A glutamate projects from a helix of the target, a nitroreductase domain-containing protein from a Nitrososphaerota archaeon. Next to it lie nonpolar side chains from that helix and a neighboring one, and the starting nanobody was modelled against this mixed surface.

Target sequence: MELFEALRKRRAVRDFTEQAIPDDILMKLAYAARRAPTGGNTPYRRILVVNDRKRIRLIKQVSPGILGQPTALIVIFTDLEVTRELGKLGNVCATIDAGAAAENVALAATDLHLGACFTKSYSETGVKEILNIPDGYRTEVMLQLGYPRKDQPRSMRPREGADATYHNRFSRS

Starting nanobody: QVQLQESGGGLVQAGGSLRLSCAASGNTSRVKILGWYRQAPGKEREFVAAIFRKGIKIYADSVKGRFTISRDNAKNTVYLQMNSLKPEDTAVYYCASLLEDYWGQGTQVTVSS

All structures and changes in binding described here were computed, and none was measured. Residues are numbered sequentially along each chain, without an antibody numbering scheme.

At the start, the binder's CDR2 lay across the glutamate, Glu129, and the target's Gln61, Val62, Thr125, Gly126 and Ile130. CDR3 met the target's Lys54, Arg55, Leu58 and Ile130, while CDR1 reached its Glu129 and Asn132.

## Trial 1: Ile56Val

The binder's Ile56, in CDR2, rested against the target's Thr125. Within the binding region, Ile56Val was predicted to favor binding, and the edit was kept. Valine still touched Thr125, and the backbone of the binder's Lys54 gained a hydrogen bond to the target's Glu129. Removing one carbon may have let the loop settle closer.

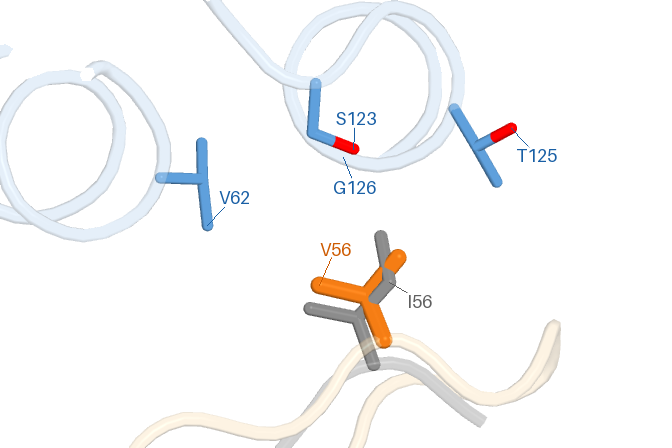
Ile56Val near the target's Val62, Ser123, Thr125 and Gly126, with the old side chain gray, the new one orange and target residues blue. Throughout, dashed lines are the polar contacts of just the one model drawn; a bond that most other predictions lack is treated as absent in the text.

## Trial 2: Leu99Tyr

Leu99, in the binder's CDR3, packed against the target's Arg55 and Leu58. When Leu99Tyr was put into the binder, predicted affinity fell sharply. The variant could not be placed reliably on the target, perhaps because a long, rigid ring did not fit where leucine had.

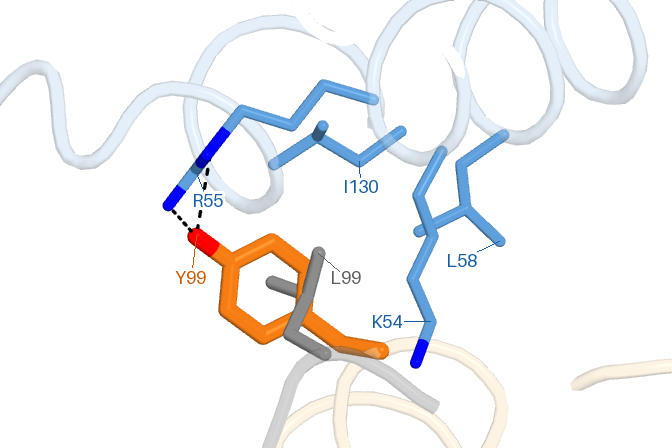
Leu99Tyr with the target's Lys54, Arg55, Leu58 and Ile130.

## Trial 3: Phe52Glu

The binder's Phe52, in CDR2, lay on the target's Val62, Gly126, Glu129 and Ile130. Applied to the best design so far, Phe52Glu strongly disfavored computed binding. No dependable complex emerged. Glutamate would bring a negative charge onto a largely nonpolar patch, beside the like charge of Glu129.

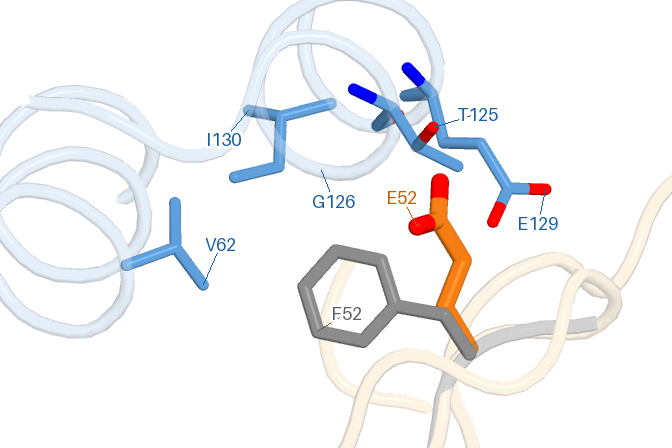
Phe52Glu laid onto the earlier design's pose, among the target's Val62, Thr125, Gly126, Glu129 and Ile130.

## Trial 4: Lys54Ser

The binder's Lys54, in CDR2, lay along the target's Thr125 and Glu129 and formed a salt bridge with its Asp135. Lys54Ser was predicted to disfavor binding. Serine kept the backbone hydrogen bond to Glu129 and added one from its side chain, but lost the packing and the salt bridge. Lysine's length and charge probably suited this acidic edge better.

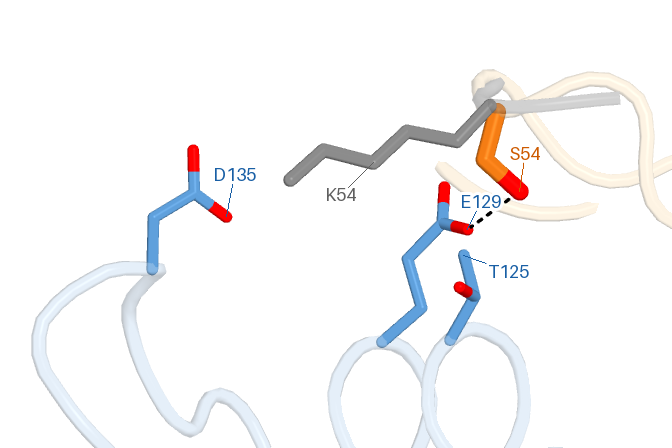
The binder's Lys54Ser with the target's Thr125, Glu129 and Asp135.

## Trial 5: Ile58Pro

Ile58, in the binder's CDR2, touched the target's Gln61 and Val62. With Ile58Pro in the binder, predicted affinity rose, and the edit was carried forward. Proline held both contacts, while the binder's framework residue Phe47 reached the target's Gln61 and its Leu99 touched the target's Ile130. The compact ring, which also restricts the backbone, may have allowed a closer fit.

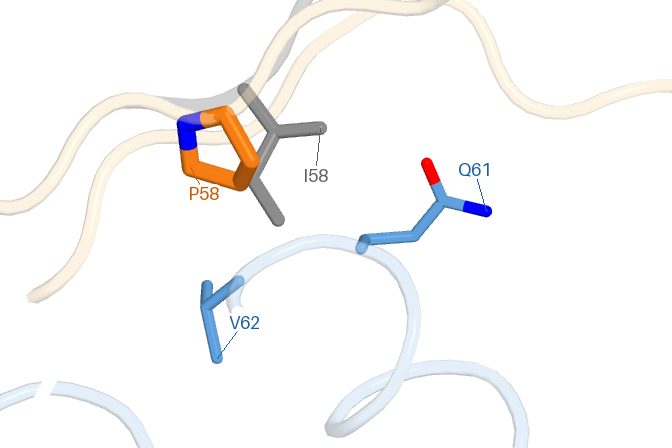
Ile58Pro beside the target's Gln61 and Val62.

## Trial 6: Leu98Val

The binder's Leu98, in CDR3, packed on the target's Leu58. Applied to the best design so far, Leu98Val favored computed binding and joined Ile56Val/Ile58Pro. Valine only grazed the target's Lys54, and the binder's Ile33 now met the target's Ile130.

The binder's Leu99 lost its contact with Ile130 and its backbone hydrogen bond to the target's Lys54, and the binder's Asp101 lost its salt bridge to that lysine. These contacts do not readily explain the gain.

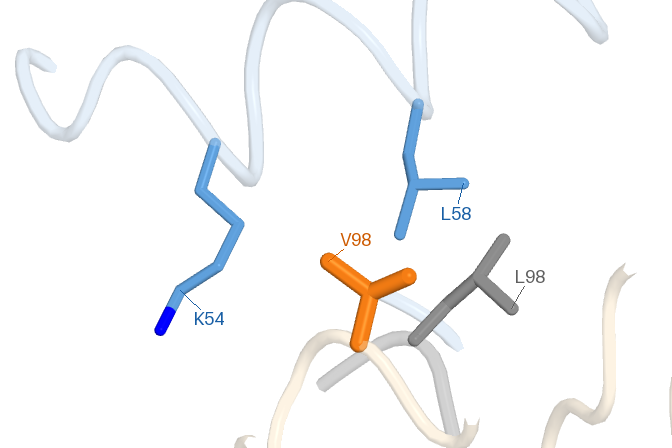
Leu98Val with the target's Lys54 and Leu58.

## Trial 7: Pro58Leu

The binder's Pro58 sat against the target's Gln61 and Val62. Pro58Leu was predicted to disfavor binding heavily. Leucine touched only Gln61, and the binder's Phe47 and Phe52 came away from the target's Gln61 and Val62, respectively. The Asp101 salt bridge returned, but the longer side chain seems to have disturbed the surrounding packing.

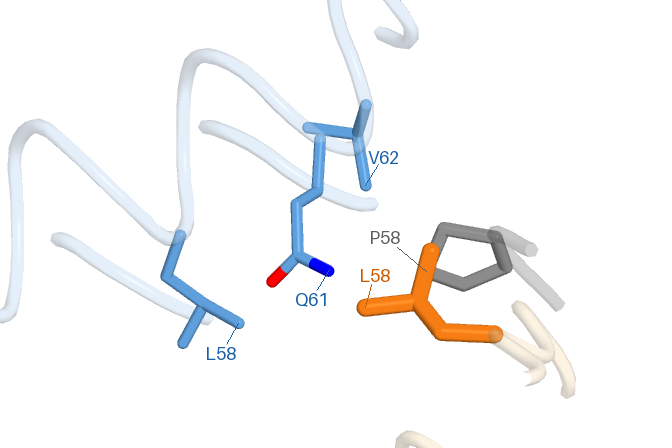
The binder's Pro58Leu near the target's Leu58, Gln61 and Val62.

## Trial 8: Phe52Leu

The binder's Phe52 still spanned the target's Val62, Gly126, Glu129 and Ile130. When Phe52Leu was introduced, predicted affinity fell. Leucine kept Gly126 and Glu129 but missed Val62 and Ile130, and the binder's Lys54 stopped packing on Glu129. Nonpolar character alone was apparently insufficient, since the ring's breadth was needed to reach both helices.

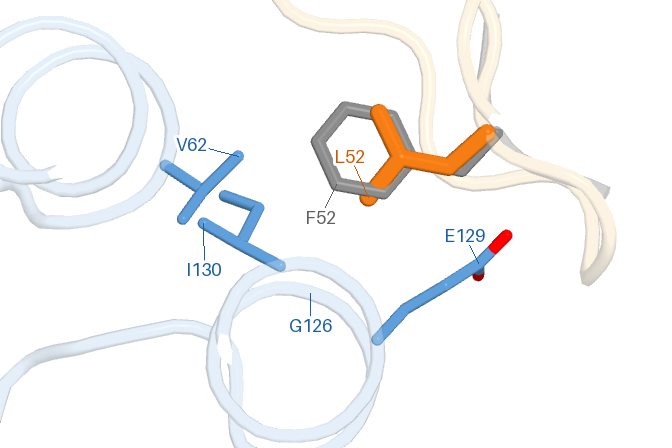
Phe52Leu with the target's Val62, Gly126, Glu129 and Ile130.

## Trial 9: Leu99Ala

The binder's Leu99 rested on the target's Arg55 and Leu58. Applied to the best design so far, Leu99Ala greatly weakened modelled binding. Alanine merely brushed those residues and the target's Lys54. Taken with the tyrosine result, this suggested a space that had to be filled by a side chain of the proper size.

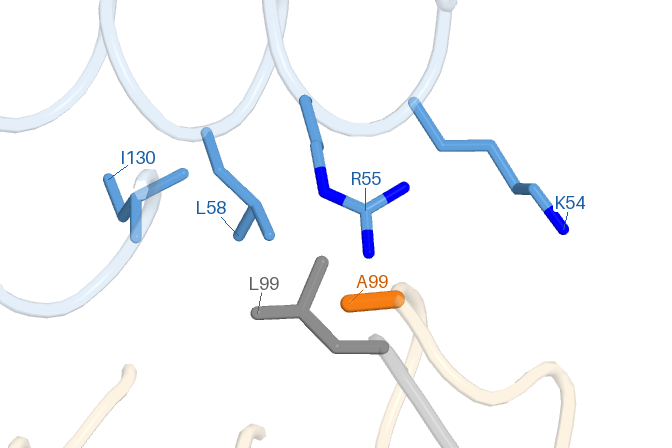
Leu99Ala facing the target's Lys54, Arg55, Leu58 and Ile130.

## Trial 10: Pro58Ser

The binder's Pro58 offered a nonpolar ring to the target's Gln61 and Val62. In this part of the binding region, Pro58Ser was predicted to disfavor binding strongly. Serine touched Gln61 and hydrogen-bonded to its backbone but, like leucine, missed Val62. The polar bond probably could not replace that packing.

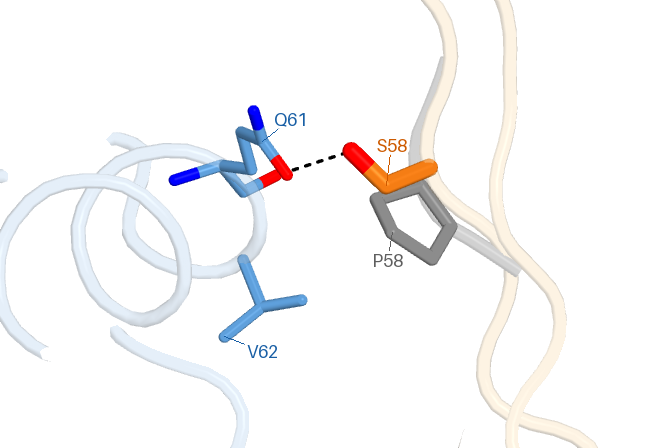
Pro58Ser next to the target's Gln61 and Val62.

## Trial 11: Arg53Lys

Arg53, in the binder's CDR2, made only glancing contact with the target's Glu129. With Arg53Lys in place, predicted affinity held about steady, and the edit was not kept. The lysine's backbone hydrogen-bonded to Glu129, an interaction that requires no particular side chain. Either positive residue seemed acceptable here.

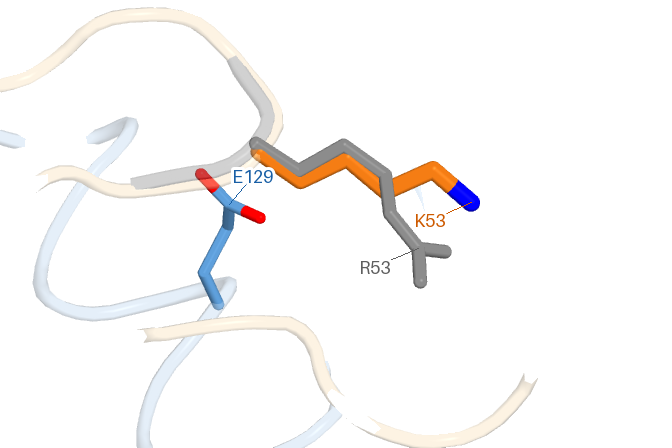
Arg53Lys near the target's Glu129.

## Trial 12: Tyr59Asp

The binder's Tyr59, in CDR2, had no lasting contact with the target. Applied to the best design so far, Tyr59Asp severely disfavored computed binding. The complex could not be modelled with confidence, and no direct contact of the tyrosine explains this. It may support the nanobody's own structure beside Pro58.

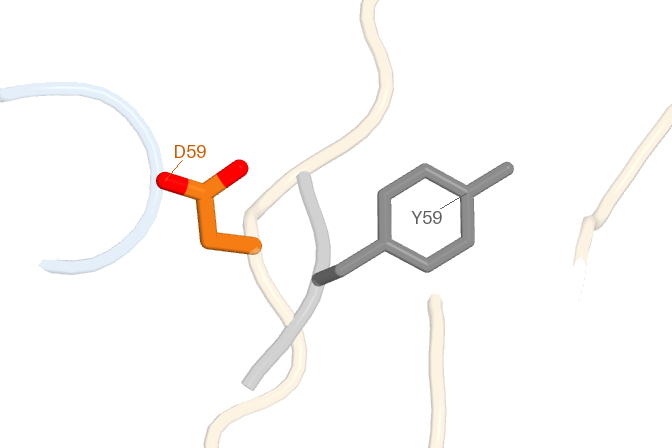
Tyr59Asp, with no target residue close enough to be drawn.

## Trial 13: Val98Ile

The binder's Val98 just grazed the target's Lys54. Val98Ile was predicted to have a roughly neutral influence on binding, so valine stayed. Isoleucine packed on the target's Leu58, as did the binder's Ile33, and Leu99 regained the contacts lost in trial 6.

More contacts thus brought no clear benefit. Valine and isoleucine both branch next to the backbone, unlike leucine, so the loop's shape may have mattered more.

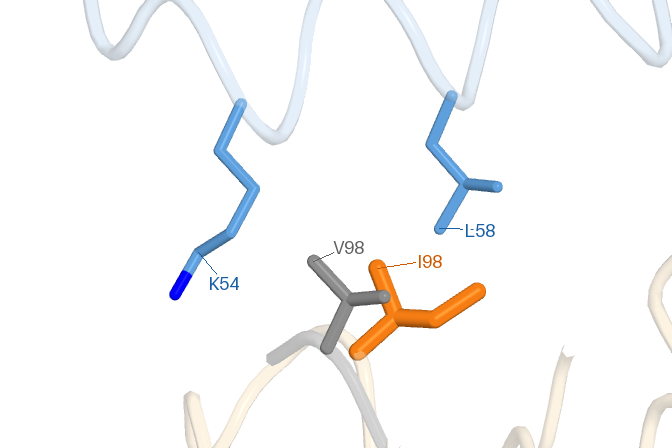
Val98Ile beside the target's Lys54 and Leu58.

## Trial 14: Val98Asp

The binder's Val98 remained at the fringe of the interface, near the target's Lys54. When Val98Asp was put in, predicted affinity dropped. Aspartate only skimmed the target's Lys54 and Leu58 and formed no salt bridge, although the binder's Asp101 regained its own. An unpaired charge probably suited this spot less than a branched nonpolar group.

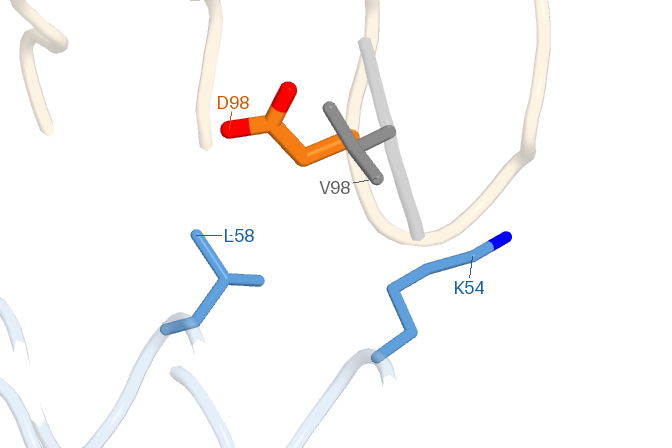
Val98Asp with the target's Lys54 and Leu58.

## Trial 15: Phe52Glu

This edit recurred in a binder now carrying Ile56Val/Ile58Pro/Leu98Val, with Phe52 still on the target's Val62, Gly126, Glu129 and Ile130. Applied to this design, Phe52Glu strongly disfavored predicted binding. Again no reliable pose was found, suggesting that the gains elsewhere could not offset replacing the ring with a charge.

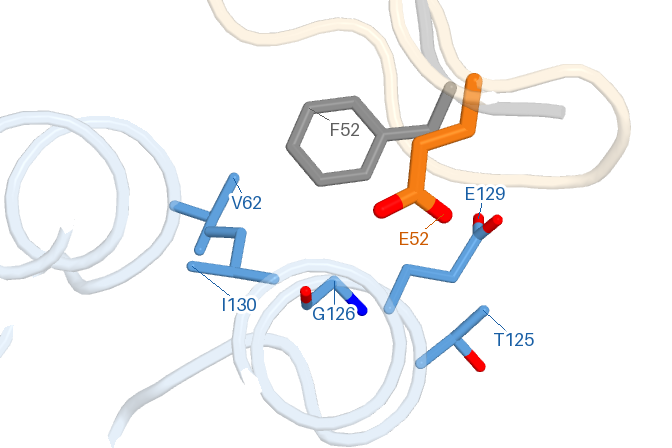
Phe52Glu laid onto the earlier design's pose, with the target's Val62, Thr125, Gly126, Glu129 and Ile130.

## Trial 16: Pro58Thr

The binder's Pro58 contacted the target's Gln61 and Val62. Pro58Thr was predicted to disfavor binding, though less severely than serine or leucine had. Threonine packed on both residues and hydrogen-bonded to the backbone and side chain of Gln61. Keeping Val62 may have limited the loss, but the hydrogen bonds apparently did not compensate for proline's shape.

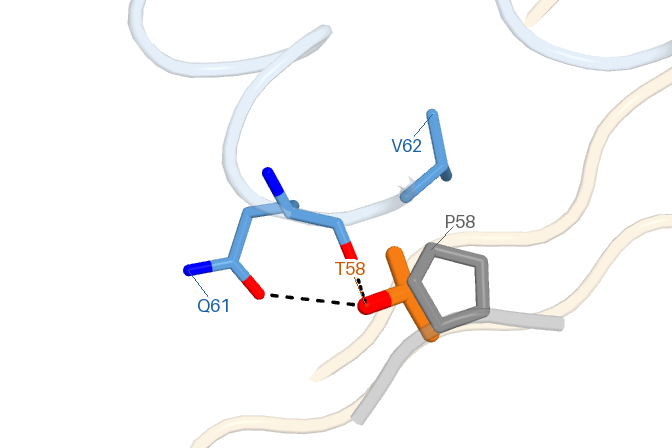
Pro58Thr against the target's Gln61 and Val62.

## Trial 17: Val56Tyr

The binder's Val56 lay against the target's Thr125 and Gly126. With Val56Tyr in the binder, predicted affinity fell steeply. No trustworthy placement on the target emerged. Glycine lets a partner come close to the helix backbone, so there was probably little room for a ring, consistent with the earlier preference for valine over isoleucine.

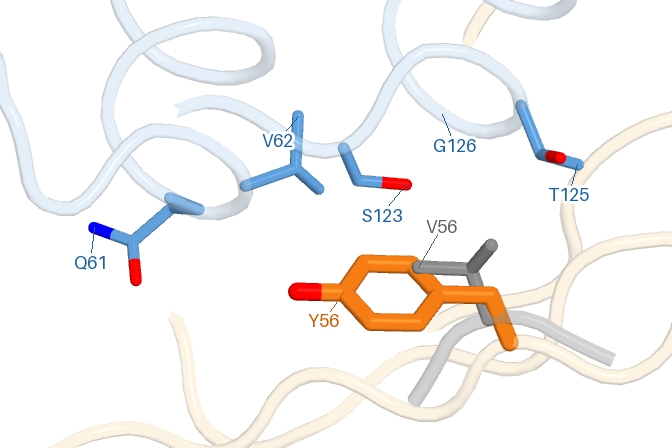
Val56Tyr near the target's Gln61, Val62, Ser123, Thr125 and Gly126.

## Trial 18: Leu99Phe

The binder's Leu99 lay against the target's Arg55 and Leu58. Applied to the best design so far, Leu99Phe greatly disfavored computed binding. Phenylalanine touched both, plus the target's Lys54 and Ile130, while the binder's Ile33 shifted from Ile130 to the target's Leu58. The added contacts do not explain the loss, but with tyrosine also faring badly, an aromatic ring may distort the fit.

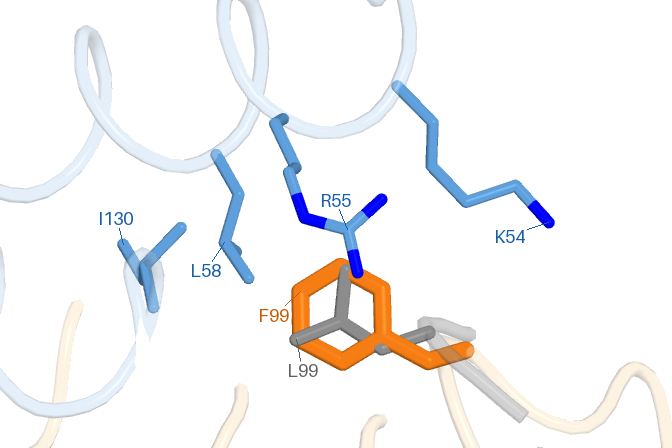
Leu99Phe among the target's Lys54, Arg55, Leu58 and Ile130.

## What the target wants from a binder

The best design overall carried Ile56Val/Ile58Pro/Leu98Val. It was predicted to bind far better than the starting nanobody, with a confidently modelled interface.

Final nanobody: QVQLQESGGGLVQAGGSLRLSCAASGNTSRVKILGWYRQAPGKEREFVAAIFRKGVKPYADSVKGRFTISRDNAKNTVYLQMNSLKPEDTAVYYCASVLEDYWGQGTQVTVSS

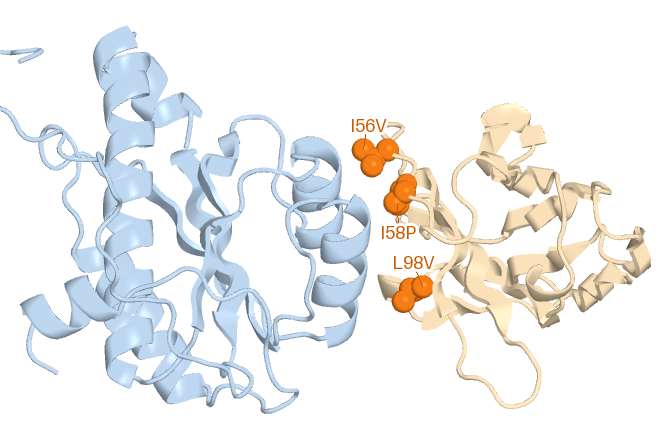
The whole final complex, with the target pale blue, the binder pale orange and the side chains that differ from the start as orange spheres.

The predictions favored an interface carried by a broad aromatic ring at binder position 52, spanning the target's Val62 to Ile130, and by leucine at 99, against the target's Arg55 and Leu58. Around these, they favored compact residues: valine at 56 over the target's Thr125 and Gly126, proline at 58 against its Gln61 and Val62, and valine or isoleucine at 98. A long, positive side chain at binder position 54 suited the target's Glu129 and Asp135, while 53 accepted arginine or lysine. The binder's Lys32, Ile33 and Phe47 also made contacts but were never varied.

The predictions argued against negative charge at binder positions 52, 59 and 98, aromatic bulk at 56 and 99, and the smaller side chains tried at 52, 54 and 99. At 58, neither leucine nor a small hydroxyl-bearing residue matched proline. Overall, they favored closely fitting nonpolar shapes, and extra hydrogen bonds or a restored salt bridge did not make up for losing that fit.